A nanobody against a DNA-binding protein

The starting design was a nanobody that lay across a helix of its target, a DNA-binding protein, and reached the neighbouring strands and loops with CDR3. All structures and outcomes described here were computed, and none was measured.

Target sequence: MPGTLLLDSEGLSKLYRKDRTVMALVQAAAEEGVRVATSAMTTLEADYERIHPARIKWILSRVDVHDVTKEITDQAAALLRAHRLHGHTYAIDAAFAVIARDASRPVTVLTSDPEDLTLLCGPSVGVVKV

Starting nanobody: DVQLVESGGGLVHPGGSLRLSCAASGRTFGFILLGWFRQAPGKDREFVAAIMNKSRIKYYADSVQGRFTISRDNDKNSVYLQMNSLKPEDTAVYYCAAWARDPGSSRNPWQMYWGRGTQVTVSS

Structure prediction before any mutation:
Amino acid sequence: MPGTLLLDSEGLSKLYRKDRTVMALVQAAAEEGVRVATSAMTTLEADYERIHPARIKWILSRVDVHDVTKEITDQAAALLRAHRLHGHTYAIDAAFAVIARDASRPVTVLTSDPEDLTLLCGPSVGVVKV
Amino acid sequence: DVQLVESGGGLVHPGGSLRLSCAASGRTFGFILLGWFRQAPGKDREFVAAIMNKSRIKYYADSVQGRFTISRDNDKNSVYLQMNSLKPEDTAVYYCAAWARDPGSSRNPWQMYWGRGTQVTVSS
């Protein structure tokens, strides 16, 4: 089963900036048929004016960008409530975690700060600090 | 359970060479990526080199490009780092890393596994 590699905003930003670790992991995912994905809110959060828009568009054309629907935000709200977390602080992470929990397994998340996503994604999602 | 064991570290003069080895063992569905990271005292762990499982494409940090060479031996399930033209700033603990999946895990996530590290010291 090939599975899914999810990039949070830090993972995606590092892909834009040609970080060697993230580039190697994304290339390894592609070689193994692992689906590289993110959320639409993540693309907004990671948007970076110093990278030409055409390059961003090219990168995102090779990434599965998931819509953040009402169904996802309803689940994210329930997830935050279960962990007693505030939406104004954790909304983007919670929506991302719902997408990760629903993605084709095995699931790996690339992030620079794994603590919150490890909590929100649960034990079935591998969280890798980059 | 996946285990990574590094060897080949040591003390060397500037301009010298070392070859690091990493033997991977344990049950796995396979290794997607094998590579090396390093950590100097008081600094964050940083990427050094990686080699892809299928394509054998190699990636290097800018600071080691042209001086270090990564390779792997599928028969021995091992990865190697040939380090030439060593500099004092290469002094660090070098960690073997693998992106892999342990079939004995109850959840079976892809995870990054790390070795215990091997010390490389380049004495100026």

Residues are numbered sequentially along each chain, without an antibody numbering scheme. At one end of the helix, the nanobody's framework met target Arg20 and Thr21, with Asp62 forming a salt bridge to the arginine. Binder Ile32, Leu33, Met52 and Tyr59 covered the stretch around target Ala24 and Ala28. At the acidic far end, binder Ser55 hydrogen-bonded to Glu31 and Lys54 paired with Glu32. In CDR3, Trp99, Arg107, Trp110 and Met112 lay against target residues including Leu25, Pro123, Pro106 and Val128, respectively. Each step was compared with the reference, the best design up to that point.

The first step was R101G/R107K on the target: a probable wash. Binder Arg101 had only grazed target Pro106, and glycine made no lasting contact. Arg107 had rested against target Pro123 and Ser124, whereas lysine just brushed Pro123. These loop contacts apparently contributed little, and the starting design remained the reference.

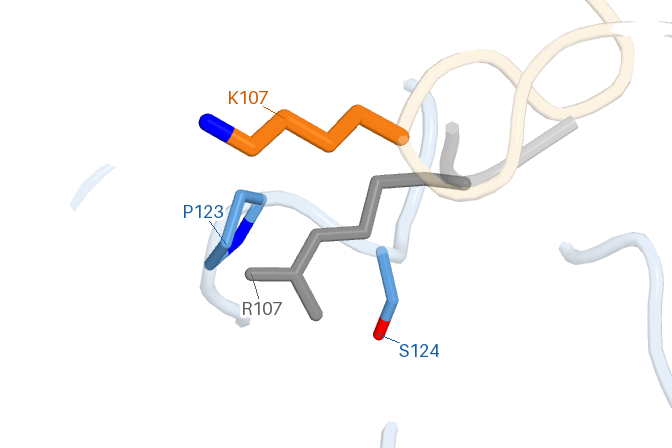
R107K beside target Pro123 and Ser124, with the old side chain in gray, the new one in orange and target residues in blue. Only one of the repeated predictions is pictured each time, with dashes for its possible hydrogen bonds; the description keeps to bonds found in a majority of the models.

Binding was next modelled for M112R, and the result was a large gain over the reference. Methionine had lain against target Val128, while arginine lay along Lys129 and hydrogen-bonded to its backbone. A long side chain with a donor tip can reach a backbone carbonyl, which may explain why it suited even a positively charged neighbour. The interface also shifted: binder Trp110 gained target Leu5 and Leu25, and Trp99 gained Thr21, while Ile32 and Phe37 lost their hold on the helix. This variant became the reference.

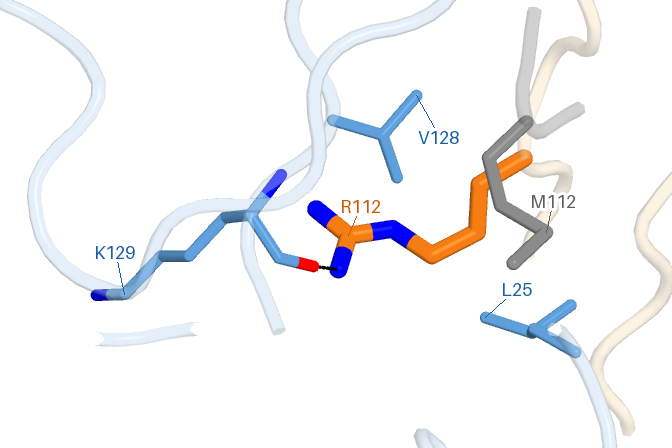
M112R with target Leu25, Val128 and Lys129.

The predicted effect of Y59M on binding was negative. The CDR2 tyrosine had covered target Arg20 and Ala24, and methionine met Met23 and Ala24 instead. New contacts from binder Met52 to Ala24 and from Ser55 to Glu31 did not compensate. A broad, rigid ring probably fitted this surface better than a flexible chain, and Tyr59 was kept.

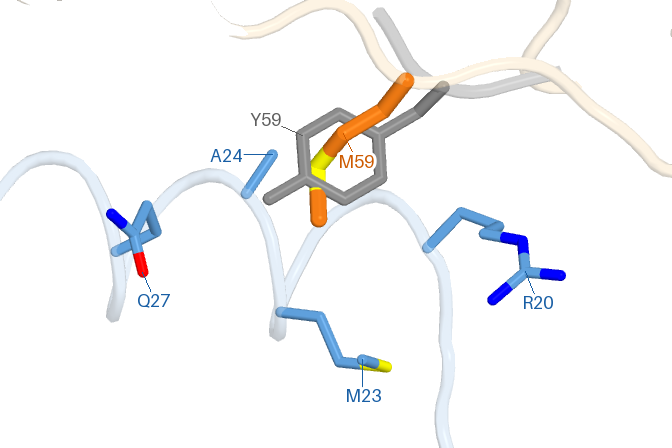
Y59M with target Arg20, Met23, Ala24 and Gln27.

For K54G, the computed verdict was strongly detrimental. Binder Lys54 had formed the salt bridge to target Glu32, and with glycine the nanobody could no longer be placed reliably on the target. The charge pair may have anchored CDR2 at the acidic end of the helix, although glycine could also have loosened the loop. The lysine stayed.

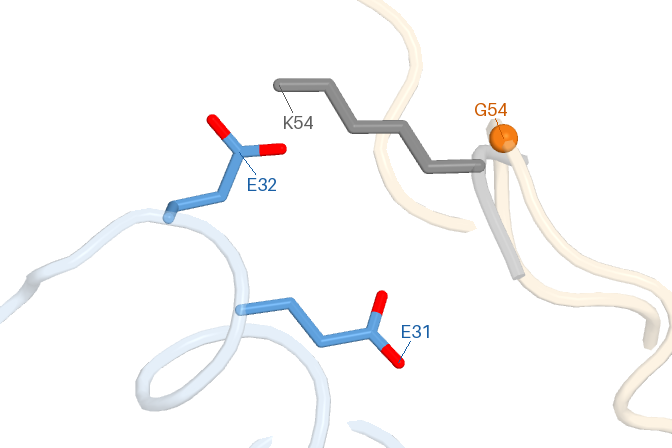
K54G, laid onto the earlier design's pose, near target Glu31 and Glu32.

L33W/S55D came next: a probable severe impairment. Binder Leu33 had fitted against target Ala24 and Leu25, and Ser55 had hydrogen-bonded to Glu31. The variant had no dependable binding position and was dropped. Tryptophan may have crowded the helix, or aspartate may have been repelled by the glutamate, but the two effects could not be separated.

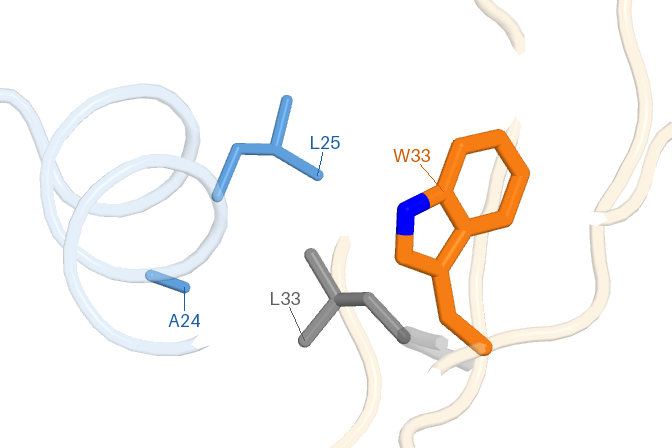
L33W with target Ala24 and Leu25.

With Y59K/S106A, the predicted result was a large loss relative to the reference. Lysine hydrogen-bonded to target Gln27 but gave up the tyrosine's contacts with Arg20 and Ala24. In CDR3, Ala106 grazed target Pro106, where serine had made no stable contact. Binder Met52 gained target Ala24, while Trp110 lost Ala28. As with methionine, removal of the ring was a plausible cause, though this pair did not isolate it. Neither mutation was kept.

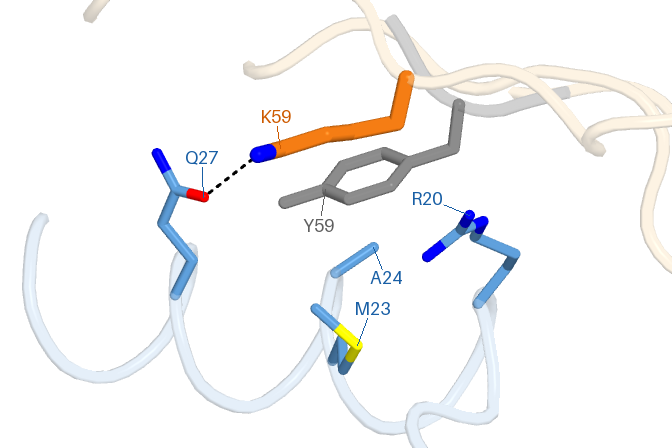
Y59K with target Arg20, Met23, Ala24 and Gln27.

The modelled effect of S106E/R112Y was strongly negative. Binder position 106 stayed clear of the target as either residue. Tyr112 lost the backbone bond to target Lys129 and settled on Val128, as the original methionine had. Binder Ile32 returned to the helix, and the contacts that Trp99 and Trp110 had gained with M112R disappeared. This reversal suggested that Arg112 supported the wider CDR3 arrangement, although the added glutamate might also have mattered. The reference stood.

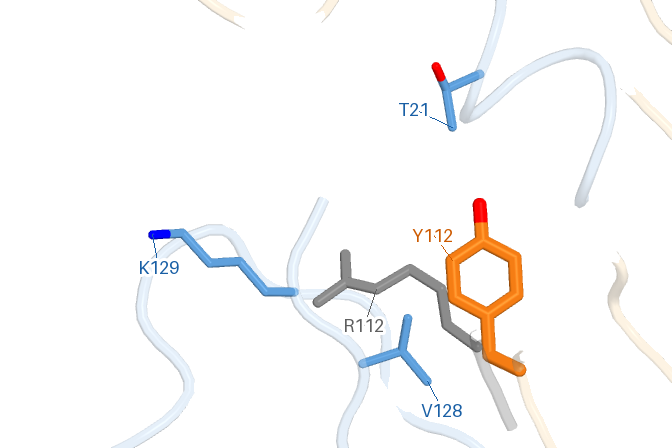
R112Y with target Thr21, Val128 and Lys129.

The computed verdict on K54Y/I57V was heavily detrimental. Tyrosine could not replace the charge that binder Lys54 offered target Glu32, and valine shortened Ile57, which had lightly touched Glu31. No credible pose emerged, and the pair was discarded. The outcome resembled that of K54G, but a contribution from valine could not be excluded.

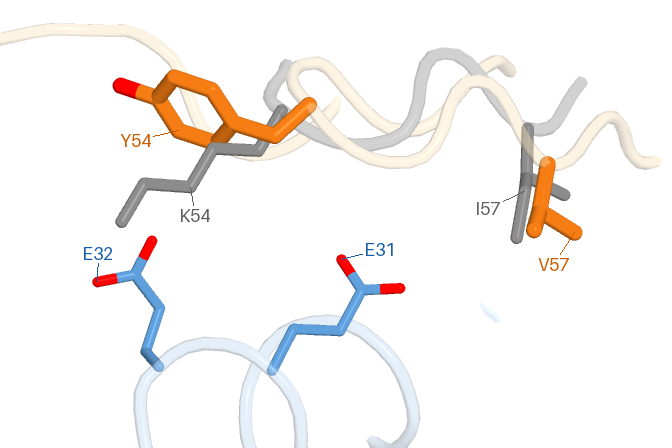
K54Y/I57V near target Glu31 and Glu32.

The next step was I57S alone: a probable impairment. Isoleucine had only skimmed target Glu31, and serine made no persistent contact. So small a change at the interface hardly explained the loss. The branched, nonpolar side chain may instead have helped to shape CDR2, and it was retained.

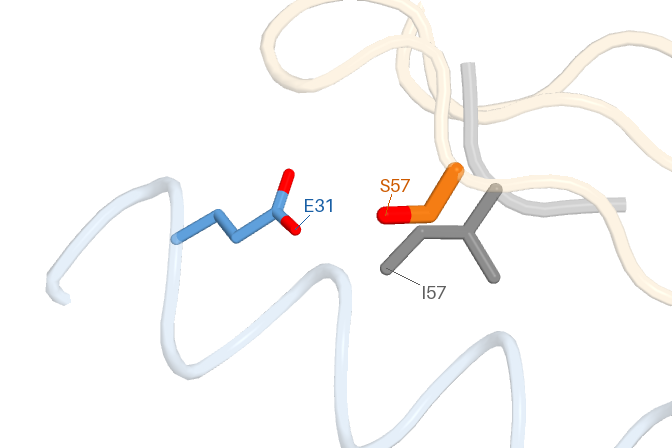
I57S beside target Glu31.

When I57N was examined, the result was a large predicted loss against the reference. Asparagine is close to isoleucine in size, yet it too stayed out of steady contact with the target. Both polar replacements had now fared poorly, which pointed to a need for nonpolar character, though the contacts did not show why asparagine cost more. Ile57 remained.

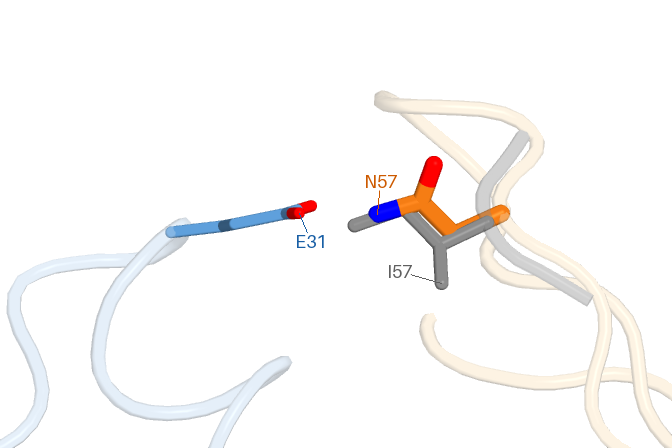
I57N beside target Glu31.

The expected effect of S106N/W110R on binding was sharply negative. Binder Ser106 had no regular partner, but Trp110 had nestled among target Leu5, Leu25, Ala28, Ala29 and Thr108, with a backbone hydrogen bond to Thr108. The variant lacked a trustworthy pose and was set aside. Putting a charge into this largely hydrophobic site was the likelier cause, although it was not tested alone.

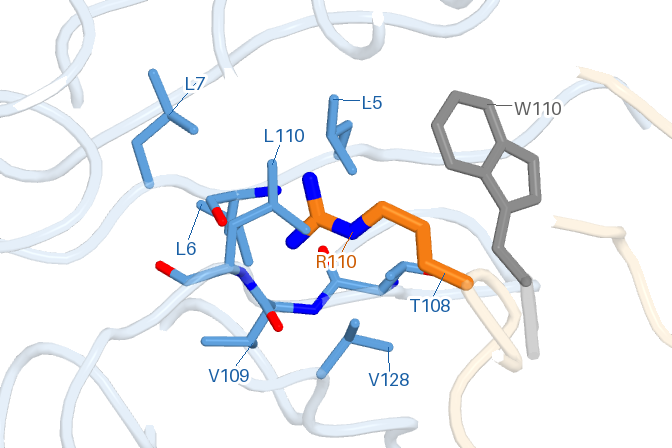
W110R, laid onto the earlier design's pose, with target residues including Leu5, Leu7, Thr108 and Val128.

For I32W/R101M, the modelled verdict was strongly detrimental. In the reference, binder Ile32 just reached target Ala28, and Arg101 hydrogen-bonded to the backbone of Pro2. The variant's position on the target became uncertain, and it was not kept. Methionine could not supply that side-chain bond, but glycine had been tolerated there in the starting design, so crowding by Trp32 was also plausible.

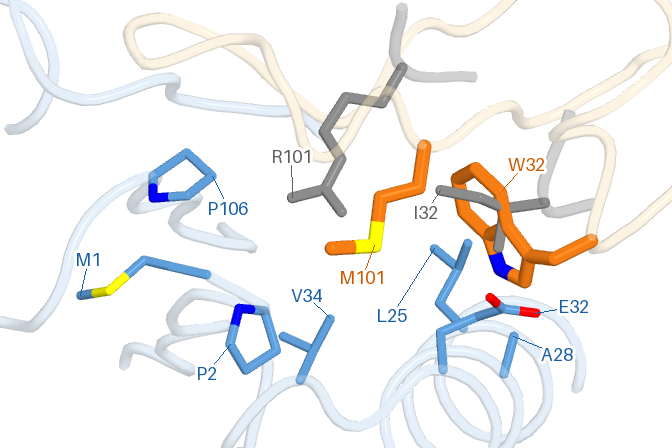
I32W/R101M with target residues including Pro2, Ala28, Glu32 and Pro106.

L33W/K54N followed: a probable severe impairment. The pair put a bulky ring where binder Leu33 had met target Ala24 and Leu25, and removed the charge facing Glu32. Again no reliable pose was found, and the reference stood. Since every replacement of Lys54 had ended this way, the case against Trp33 itself remained unproven.

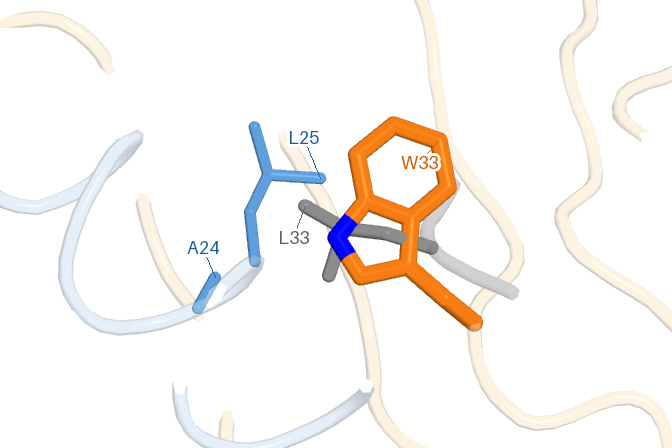
L33W near target Ala24 and Leu25.

For S106A/R107G, the predicted result was parity with the reference. Binder position 106 made no sustained contact before or after, and position 107 grazed target Pro106 as either arginine or glycine. Neither side chain seemed essential, which also implied that Y59K had caused the earlier loss with Y59K/S106A. The reference was unchanged.

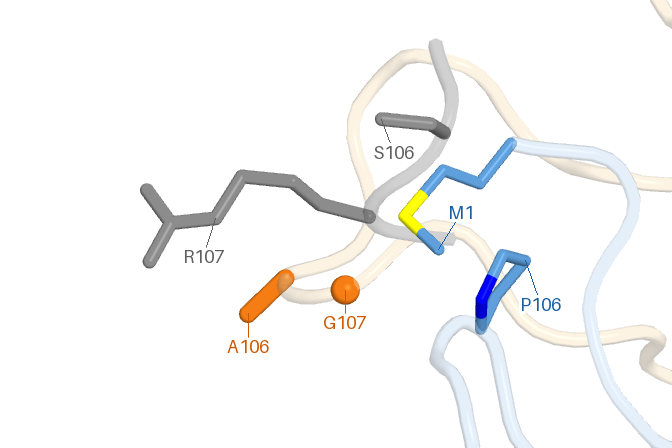
S106A/R107G with target Met1 and Pro106.

The computed effect of W99Y/P109V on binding was positive. Tyrosine kept the tryptophan's contacts with target Thr21 and Leu25 and added Val128, while valine lay against target Gly126 just as proline had. The smaller ring may have fitted better between helix and strand, or replacing proline may have relaxed CDR3. Neither could be credited alone, and both passed into the new reference.

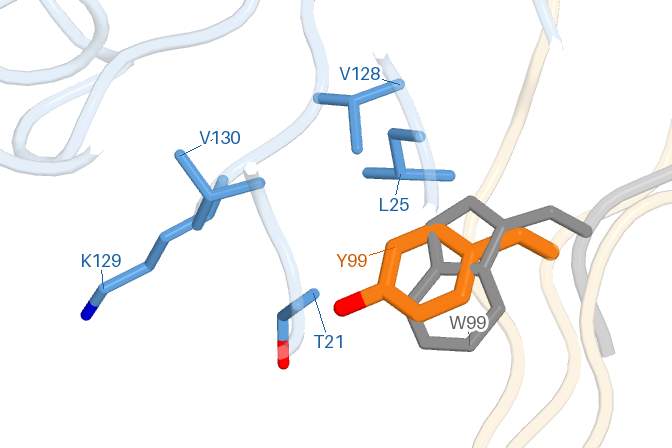
W99Y with target Thr21, Leu25, Val128, Lys129 and Val130.

For M52T/P103T, the predicted verdict was beneficial. Binder Thr52 preserved the methionine's contacts with target Gln27, Ala28 and Glu31 and added a hydrogen bond to Glu31, a natural partner for a hydroxyl. Position 103 stayed off the target. Binder Ile32 regained Ala28 and Glu32, and Phe47 gained Thr21, while Tyr99 lost Thr21 and Arg112 no longer lay along Lys129, though its backbone bond survived. The new hydrogen bond offered a likely explanation, but a change in CDR3 shape might have contributed. Both mutations were kept.

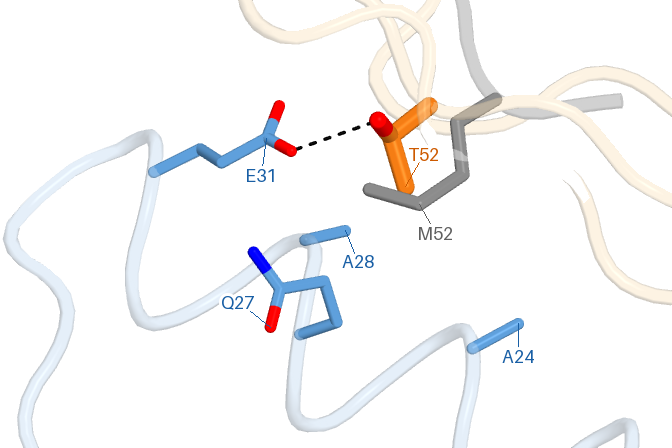
M52T with target Ala24, Gln27, Ala28 and Glu31.

This last variant was the best overall. It carried M52T/W99Y/P103T/P109V/M112R, had a confidently modelled interface and was predicted to bind far better than the starting design.

Final nanobody: DVQLVESGGGLVHPGGSLRLSCAASGRTFGFILLGWFRQAPGKDREFVAAITNKSRIKYYADSVQGRFTISRDNDKNSVYLQMNSLKPEDTAVYYCAAYARDTGSSRNVWQRYWGRGTQVTVSS

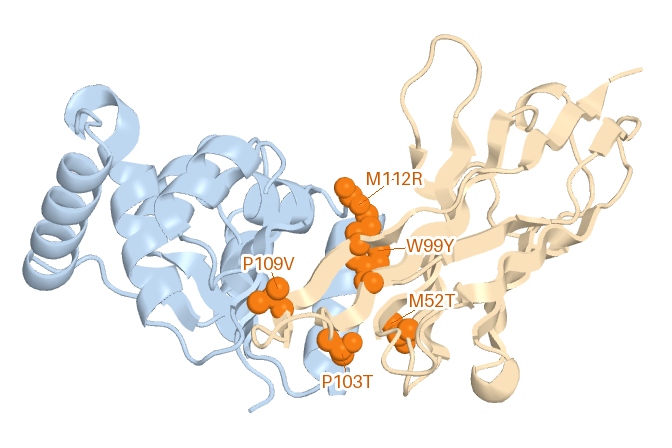
The final complex, with the target in pale blue, the binder in pale orange and the side chains that differ from the start as orange spheres.

Taken together, the predictions favored a nanobody that held both the helix and the adjoining strands. At target Glu31 and Glu32, they favored a positive charge at binder position 54 and small hydroxyl side chains at 52 and 55. Along the helix, they favored aromatic Tyr59 and nonpolar Ile57, with Ile32 and Leu33 left at their original size. The framework contacts of Phe47, Tyr60 and Asp62 around target Arg20 were present in the final design but were never varied. In CDR3, the preferred arrangement placed Trp110 in the hydrophobic site around target Leu5 and Leu25, Tyr99 against Leu25 with Val109 at Gly126, and Arg112 at the backbone of Lys129. Binder positions 106 and 107 appeared to tolerate small residues.

The clearest changes to avoid, on these predictions, were loss of Lys54, a polar residue at binder position 57 and loss of the ring at 59. Tryptophan at 32 or 33, aspartate at 55, arginine at 110 and tyrosine at 112 were also disfavored, though each was seen only alongside another mutation.